Mutations in an antibody Fv modelled against ThiS

The target was the sulfur carrier protein ThiS from Planctomycetota: MPSLRINGTDHAFPGDTLPATVAELLNALEIDHATVVAEVDGQIVERTRFGETPIREGQSIELVRFVGGG

The starting Fv, with heavy (HC) and light (LC) chains each numbered sequentially, was: VH: EVQLQQSGAELVRPGASVKLSCTASGFTSTLYSIHWVKQRPEQGLEWIGRILFLLDITEYDPSFQGKATITADTSSNTAYLELSSLTSEDTAVYYCTRFDLLYPRGFDYWGQGTSVTVSS VL: DIQMTQSPASLSASVGETVTITCRASGNVYNRLAWYQQKQGKSPQLLVYNANNLYDGVPSRFSGSGSGTQYSLKINSLQPEDFGSYYCQHYLRNRPKTFGGGTKLEVK

The predicted pose of the binder on its target:
Amino acid sequence: MPSLRINGTDHAFPGDTLPATVAELLNALEIDHATVVAEVDGQIVERTRFGETPIREGQSIELVRFVGGG
Amino acid sequence: EVQLQQSGAELVRPGASVKLSCTASGFTSTLYSIHWVKQRPEQGLEWIGRILFLLDITEYDPSFQGKATITADTSSNTAYLELSSLTSEDTAVYYCTRFDLLYPRGFDYWGQGTSVTVSS
Amino acid sequence: DIQMTQSPASLSASVGETVTITCRASGNVYNRLAWYQQKQGKSPQLLVYNANNLYDGVPSRFSGSGSGTQYSLKINSLQPEDFGSYYCQHYLRNRPKTFGGGTKLEVK
């Protein structure tokens, strides 16, 4: 099964359920795109590019929630 | 082996607050959310809200805004439900349950429930 | 959000009978629908997921069917342990929230 490292932990995706893009990953995790910053293999991904940024198995992804003024 | 263990029954006075716990064990992933569900005596199931352990993201049903606060401690795999300003309408059994985001199948594991009784 | 209308609200039946409970969604849930059983004094338990997949350990006399906005749970040859309450719930886009109103299945 293909896997991704997300926030320091490896996760296996069953079948062919590996998200193709950052946007698809966030949707699968039910995360509002506007509330997070994403980094793929050390590269920050702007929110406007979540839909076009591909994900491949074995990549390291860091997701950080905006800690805004509430 | 996979379990959601909830804290014990609570008897509390009106106006007080109570904090319930739900500890997950035997899970191999943090890509799930814990949901809280209320059931008053002889009533159906009411969704309260959820927390995603990965990012501590919460969501509440509008009718529980201001009543319920959901938090988590990822180091102990424990979610909490705090209910404030208790009234007799808060007398219910409260369940925690899991939604697996990698293998979505609805709520596949349920805690045993925590009975909360609000009386003077 | 998508509302779930469950019918009937209560149902009386005898051991050995076959019963069907229905759940209607206000919009297409694309088979992202679960059925739960709750016996008196116990936690709900998952019976069926993705509309027609039996969860592990669930007896084969239970079956789910349907698509789009119309879904059903069928229990063939009722057993004494099948009496209790049943709930449907959608989880479209991984957002499980609204339950159906429930069906109380009682012995006749």

All structures and outcomes came from computational prediction and were not checked experimentally.

The first candidate combined HC Leu52→Phe and HC Leu55→Gln in CDR-H2. Both leucines had packed against target Ile31, and HC Leu55 had also contacted target Leu63 and hydrogen-bonded through its backbone to target Arg65. The candidate was predicted to bind less tightly than the parent, the best design so far. No reliable pose emerged, leaving each mutation's role unclear.

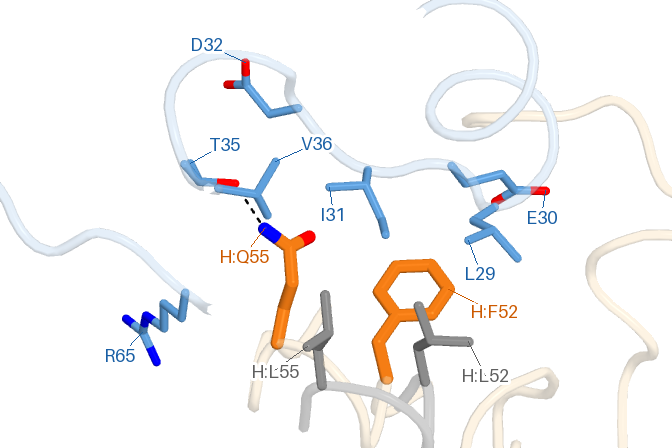
HC Leu52→Phe and HC Leu55→Gln near target Leu29, Ile31 and Arg65, with old side chains gray, new ones orange and target residues blue. Dashes in these pictures mark polar contacts in a single prediction; the description keeps to bonds found in a majority of the models.

HC Leu54→Asp replaced a side chain that had rested against target Asn7. It was a likely setback, and the complex could not be modelled with confidence. A carboxylate may have been costly to bury where leucine had sat.

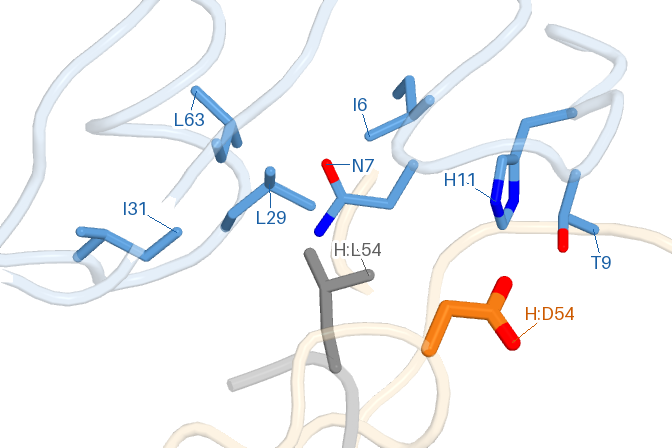
HC Leu54→Asp with target Ile6, Asn7 and Leu63.

HC Leu52→Tyr was paired with LC Asn94→Leu. The leucine had contacted target Ile31, and the asparagine had hydrogen-bonded to the backbone of target Ala28. Judged against the parent, the pair diminished predicted binding. Without a dependable pose, neither the added bulk nor the removal of the amide could be singled out.

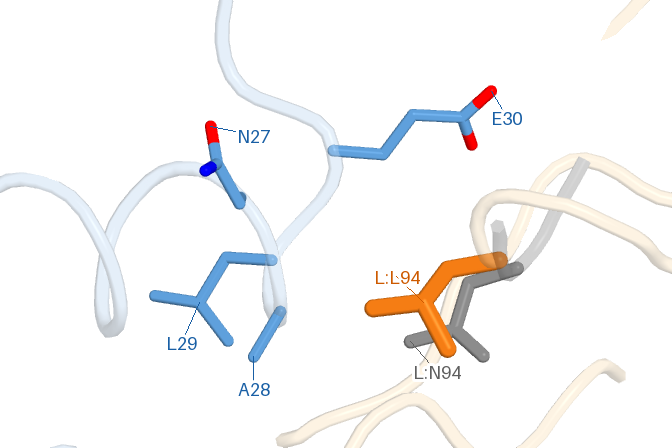
LC Asn94→Leu, superimposed on the parent's pose, near target Ala28 and Glu30.

HC Leu101→Val shortened a CDR-H3 residue that had packed against target Leu29. The computed verdict was beneficial, and this candidate became the parent. Valine kept the contact, while LC Arg93 gained packing against target Asn27 and Glu30. LC Asn94 exchanged its hydrogen bond to target Ala28 for a backbone-mediated one to Glu30, and HC Leu55 and Ile57 left target Ile31. The smaller residue perhaps let CDR-L3 settle closer.

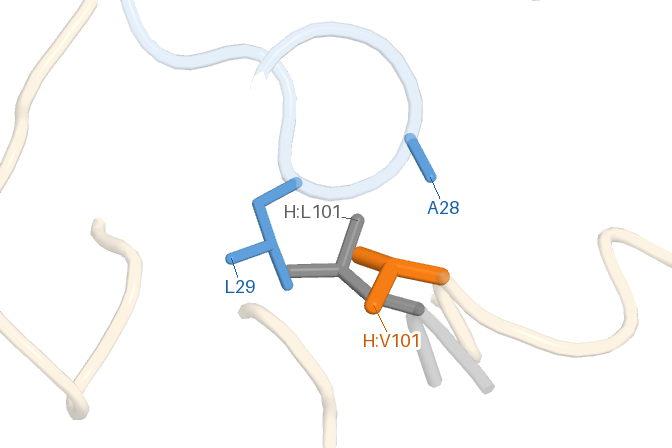
HC Leu101→Val beside target Ala28 and Leu29.

LC Leu92→Ala trimmed a residue that had only grazed target Glu30. Following this mutation, the Fv was expected to bind about as tightly as the parent, which was retained. Alanine remained peripheral, and HC Ile57 regained target Ile31. The leucine side chain apparently contributed little.

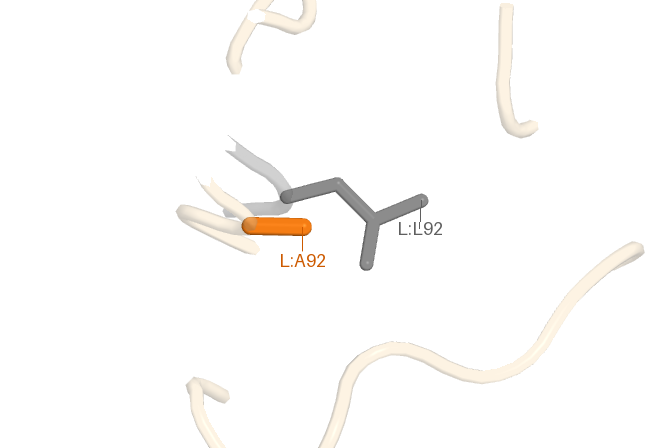
LC Leu92→Ala, with no target residue near enough to be drawn.

HC Asp56→Gly was combined with HC Arg105→Ile. The aspartate had made marginal contact with target Arg65, and the arginine had no persistent target contact. The pair was likely a setback. Glycine formed a backbone hydrogen bond to target Arg65, the new isoleucine stayed uninvolved, and HC Ile57 reached target Ile31. These contacts did not explain the decline.

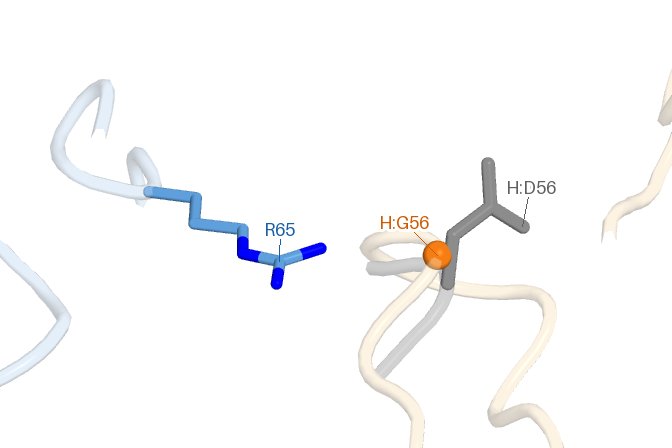
HC Asp56→Gly beside target Arg65.

HC Ser29→Asp and LC Tyr30→Asp changed two residues that lacked stable target contacts in the parent. Together they conferred improved predicted binding, and both were carried forward. HC Asp29 packed against and hydrogen-bonded to target His11, whereas LC Asp30 remained unengaged. A carboxylate accepting a hydrogen bond from the imidazole was a plausible explanation, although neither mutation was tested alone.

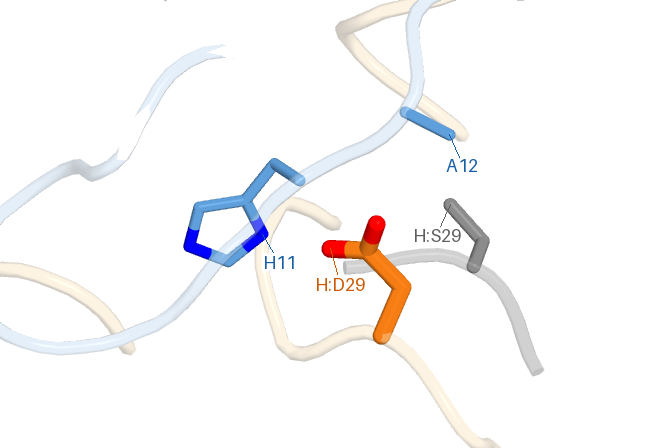
HC Ser29→Asp near target His11 and Ala12, with the earlier Fv superimposed on the new pose.

HC Asp29→Tyr and HC Leu55→Pro altered, respectively, the partner of target His11 and the residue engaging target Leu63 and Arg65. The predicted effect was strongly detrimental, with no trustworthy pose. Tyrosine removed the carboxylate, and proline both lacked a backbone NH and constrained the loop; either mutation could have been responsible.

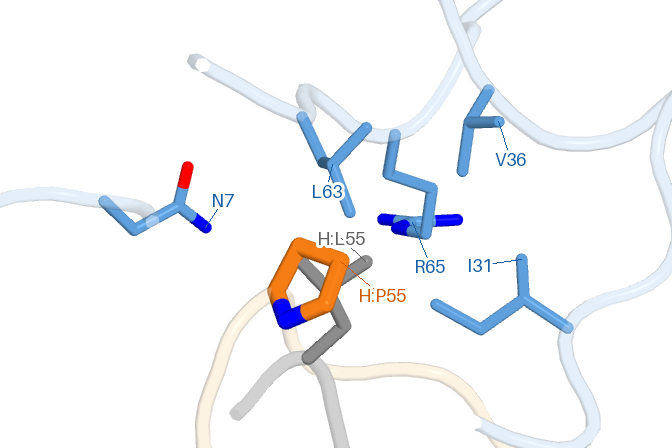
HC Leu55→Pro near target Ile31, Leu63 and Arg65.

HC Asp56→Lys was tested with HC Tyr103→Lys. The aspartate had formed a backbone hydrogen bond to target Arg65, and the tyrosine had lain against target Pro14. The resulting Fv was predicted to bind less tightly. The hydrogen bond survived, but HC Lys103 found no lasting partner, and LC Asn94 lost packing against target Glu30. Losing the ring against proline, or placing a positive charge near arginine, may have accounted for this.

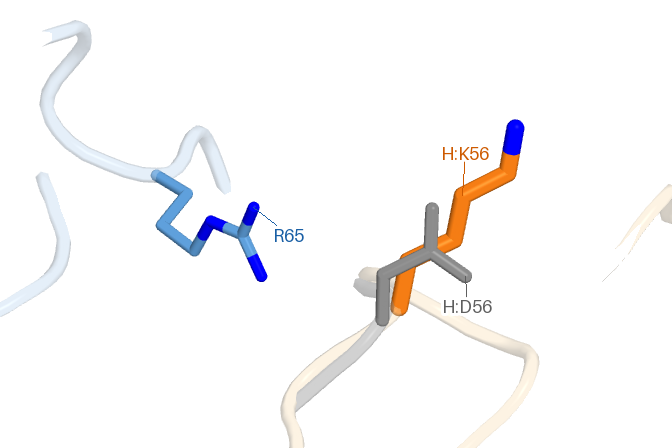
HC Asp56→Lys beside target Arg65.

HC Leu55→Arg, on its own, replaced the leucine that had packed against target Leu63 and bonded through its backbone to target Arg65. It was likely a large setback, and no credible pose was found. A long cation probably suited neither the nonpolar contact nor the neighbouring arginine. This agreed with the glutamine and proline candidates, which had also given up the leucine.

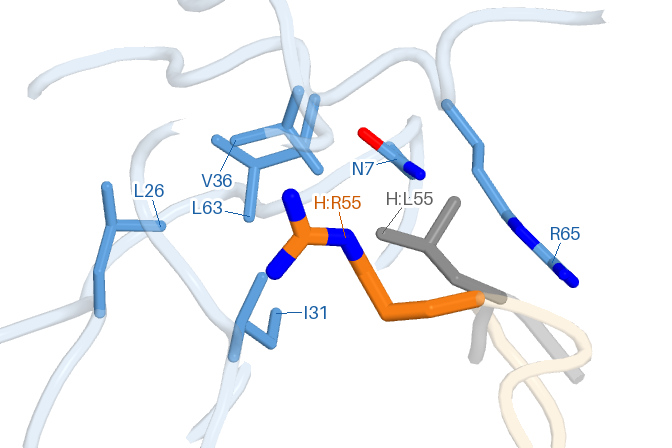
HC Leu55→Arg, superimposed on the parent's pose, near target Ile31, Leu63 and Arg65.

HC Val101→Pro returned to a position facing target Leu29. Relative to the parent, it improved modelled binding and was adopted. Proline preserved the contact, and HC Leu31, Ile57 and Leu102 gained packing against target Ile6, Ile31 and Leu29, respectively, although LC Asn94 lost its packing on target Glu30. Like valine, proline was compact and nonpolar, and its ring may also have steadied CDR-H3.

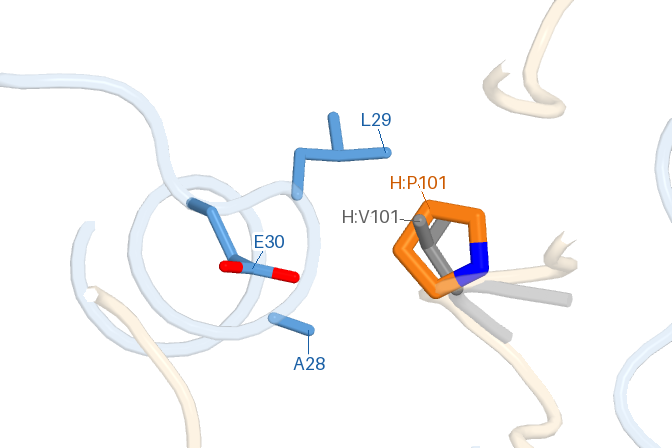
HC Val101→Pro with target Ala28, Leu29 and Glu30.

HC Leu102→Tyr enlarged a residue that had contacted target Phe13, Ala28 and Leu29. The computed verdict was detrimental. Tyrosine retained only Phe13, although HC Arg50 gained a hydrogen bond to the backbone of target Leu29 and HC Leu54 reached target Ile6. The phenol appeared to fit this nonpolar patch poorly.

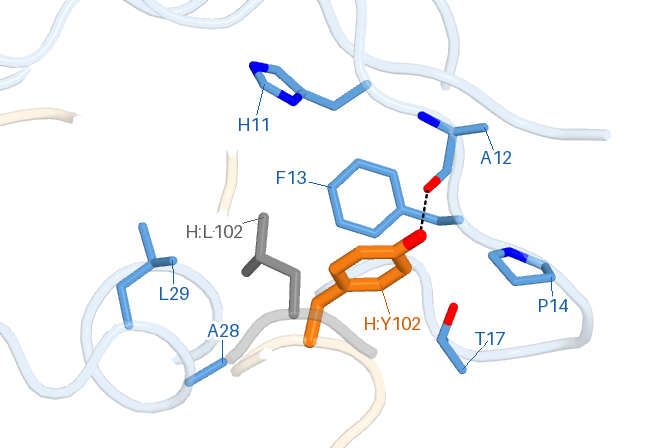
HC Leu102→Tyr near target Phe13, Ala28 and Leu29.

HC Ile57→Leu accompanied LC Arg93→Gly. The isoleucine had packed against target Ile31 and Arg65, and the arginine against target Asn27, Ala28 and Glu30. Following these mutations, weaker binding was expected. Leucine kept only Ile31, and glycine scarcely reached Glu30. New packing of HC Leu55 on target Ile31 and LC Asn94 on target Glu30 seemingly failed to compensate.

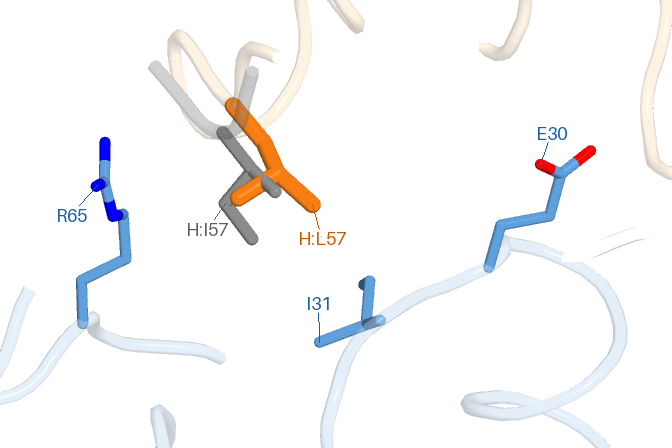
HC Ile57→Leu with target Glu30, Ile31 and Arg65.

HC Leu102→Phe was joined by LC Asn94→His. The leucine had covered target Phe13, Ala28 and Leu29, and the asparagine had made a backbone hydrogen bond to target Glu30. The pair was predicted to be roughly neutral, so the parent stood. Phenylalanine kept those contacts and added target His11, Pro19 and Leu25, while histidine kept the bond and packed against Glu30. HC Arg50 bonded to the backbone of target Leu29, but HC Tyr103 lost target Pro14, perhaps offsetting the gains. Tyrosine's difficulty at HC position 102 may therefore have arisen from its hydroxyl more than its ring.

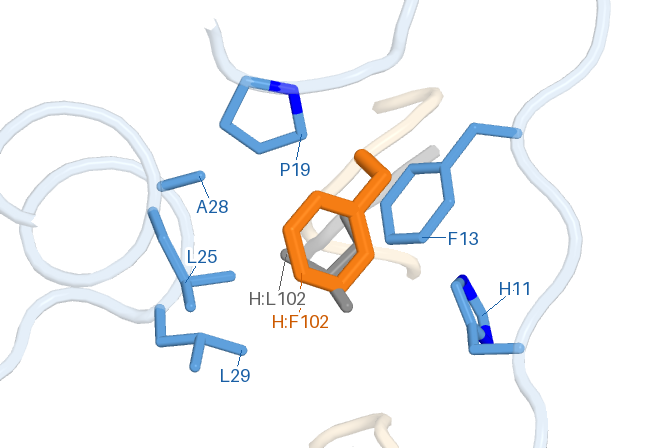
HC Leu102→Phe among target His11, Phe13, Pro19, Leu25, Ala28 and Leu29.

HC Leu52→Phe was combined with LC Lys97→His. The leucine had contacted target Ile31, and the lysine had formed a salt bridge with target Glu30. Judged against the parent, predicted binding diminished. Phenylalanine added target Leu29 and HC Tyr103 bonded to the backbone of target Ala12, but the salt bridge disappeared. HC Leu31 also lost target Ile6, HC Ile57 lost target Ile31, and HC Leu55 lost its bond to target Arg65. The ring may have displaced CDR-H2, though the lost charge pair could equally have mattered.

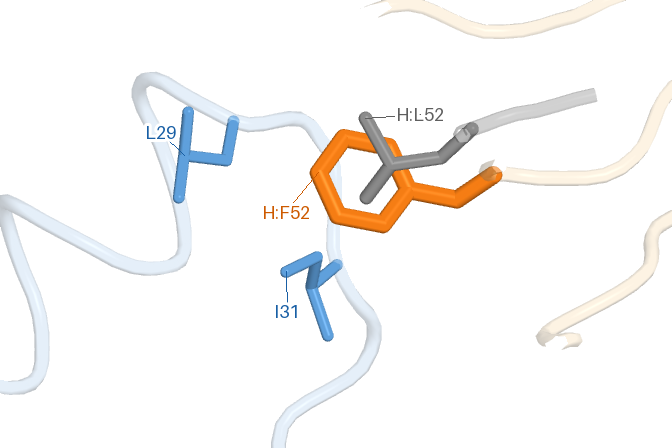
HC Leu52→Phe beside target Leu29 and Ile31.

The best design carried HC Ser29→Asp, HC Leu101→Pro (by way of valine) and LC Tyr30→Asp. It was predicted to bind far better than the starting Fv, with moderate confidence in the modelled interface.

Its sequence was: VH: EVQLQQSGAELVRPGASVKLSCTASGFTDTLYSIHWVKQRPEQGLEWIGRILFLLDITEYDPSFQGKATITADTSSNTAYLELSSLTSEDTAVYYCTRFDPLYPRGFDYWGQGTSVTVSS VL: DIQMTQSPASLSASVGETVTITCRASGNVDNRLAWYQQKQGKSPQLLVYNANNLYDGVPSRFSGSGSGTQYSLKINSLQPEDFGSYYCQHYLRNRPKTFGGGTKLEVK

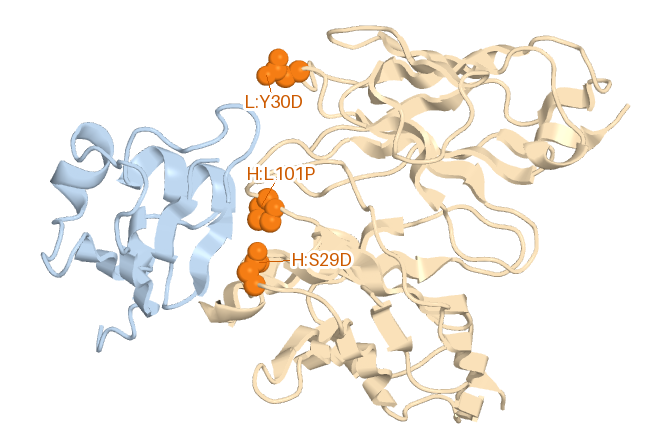
The final complex, with the target pale blue, the Fv pale orange and side chains differing from the start as orange spheres.

Overall, the predictions favoured nonpolar side chains over the target's hydrophobic surface: compact proline at HC 101 against Leu29, leucine (or possibly phenylalanine) at HC 102 against Phe13, Ala28 and Leu29, and aliphatic residues at HC 52, 55 and 57 against Ile31 and Leu63. HC Leu31, Leu54 and Tyr103 extended the packing to target Ile6, Asn7 and Pro14. Among polar partners, they favoured HC Asp29 for target His11, CDR-H2 backbone hydrogen bonds for target Arg65, and LC Arg93 and Lys97 around target Glu30. They disfavoured aspartate at HC 54, tyrosine at HC 102 and especially arginine at HC 55. Aromatic residues at HC 52 and replacements of HC Asp56 also fared poorly, although only ever tested alongside other mutations.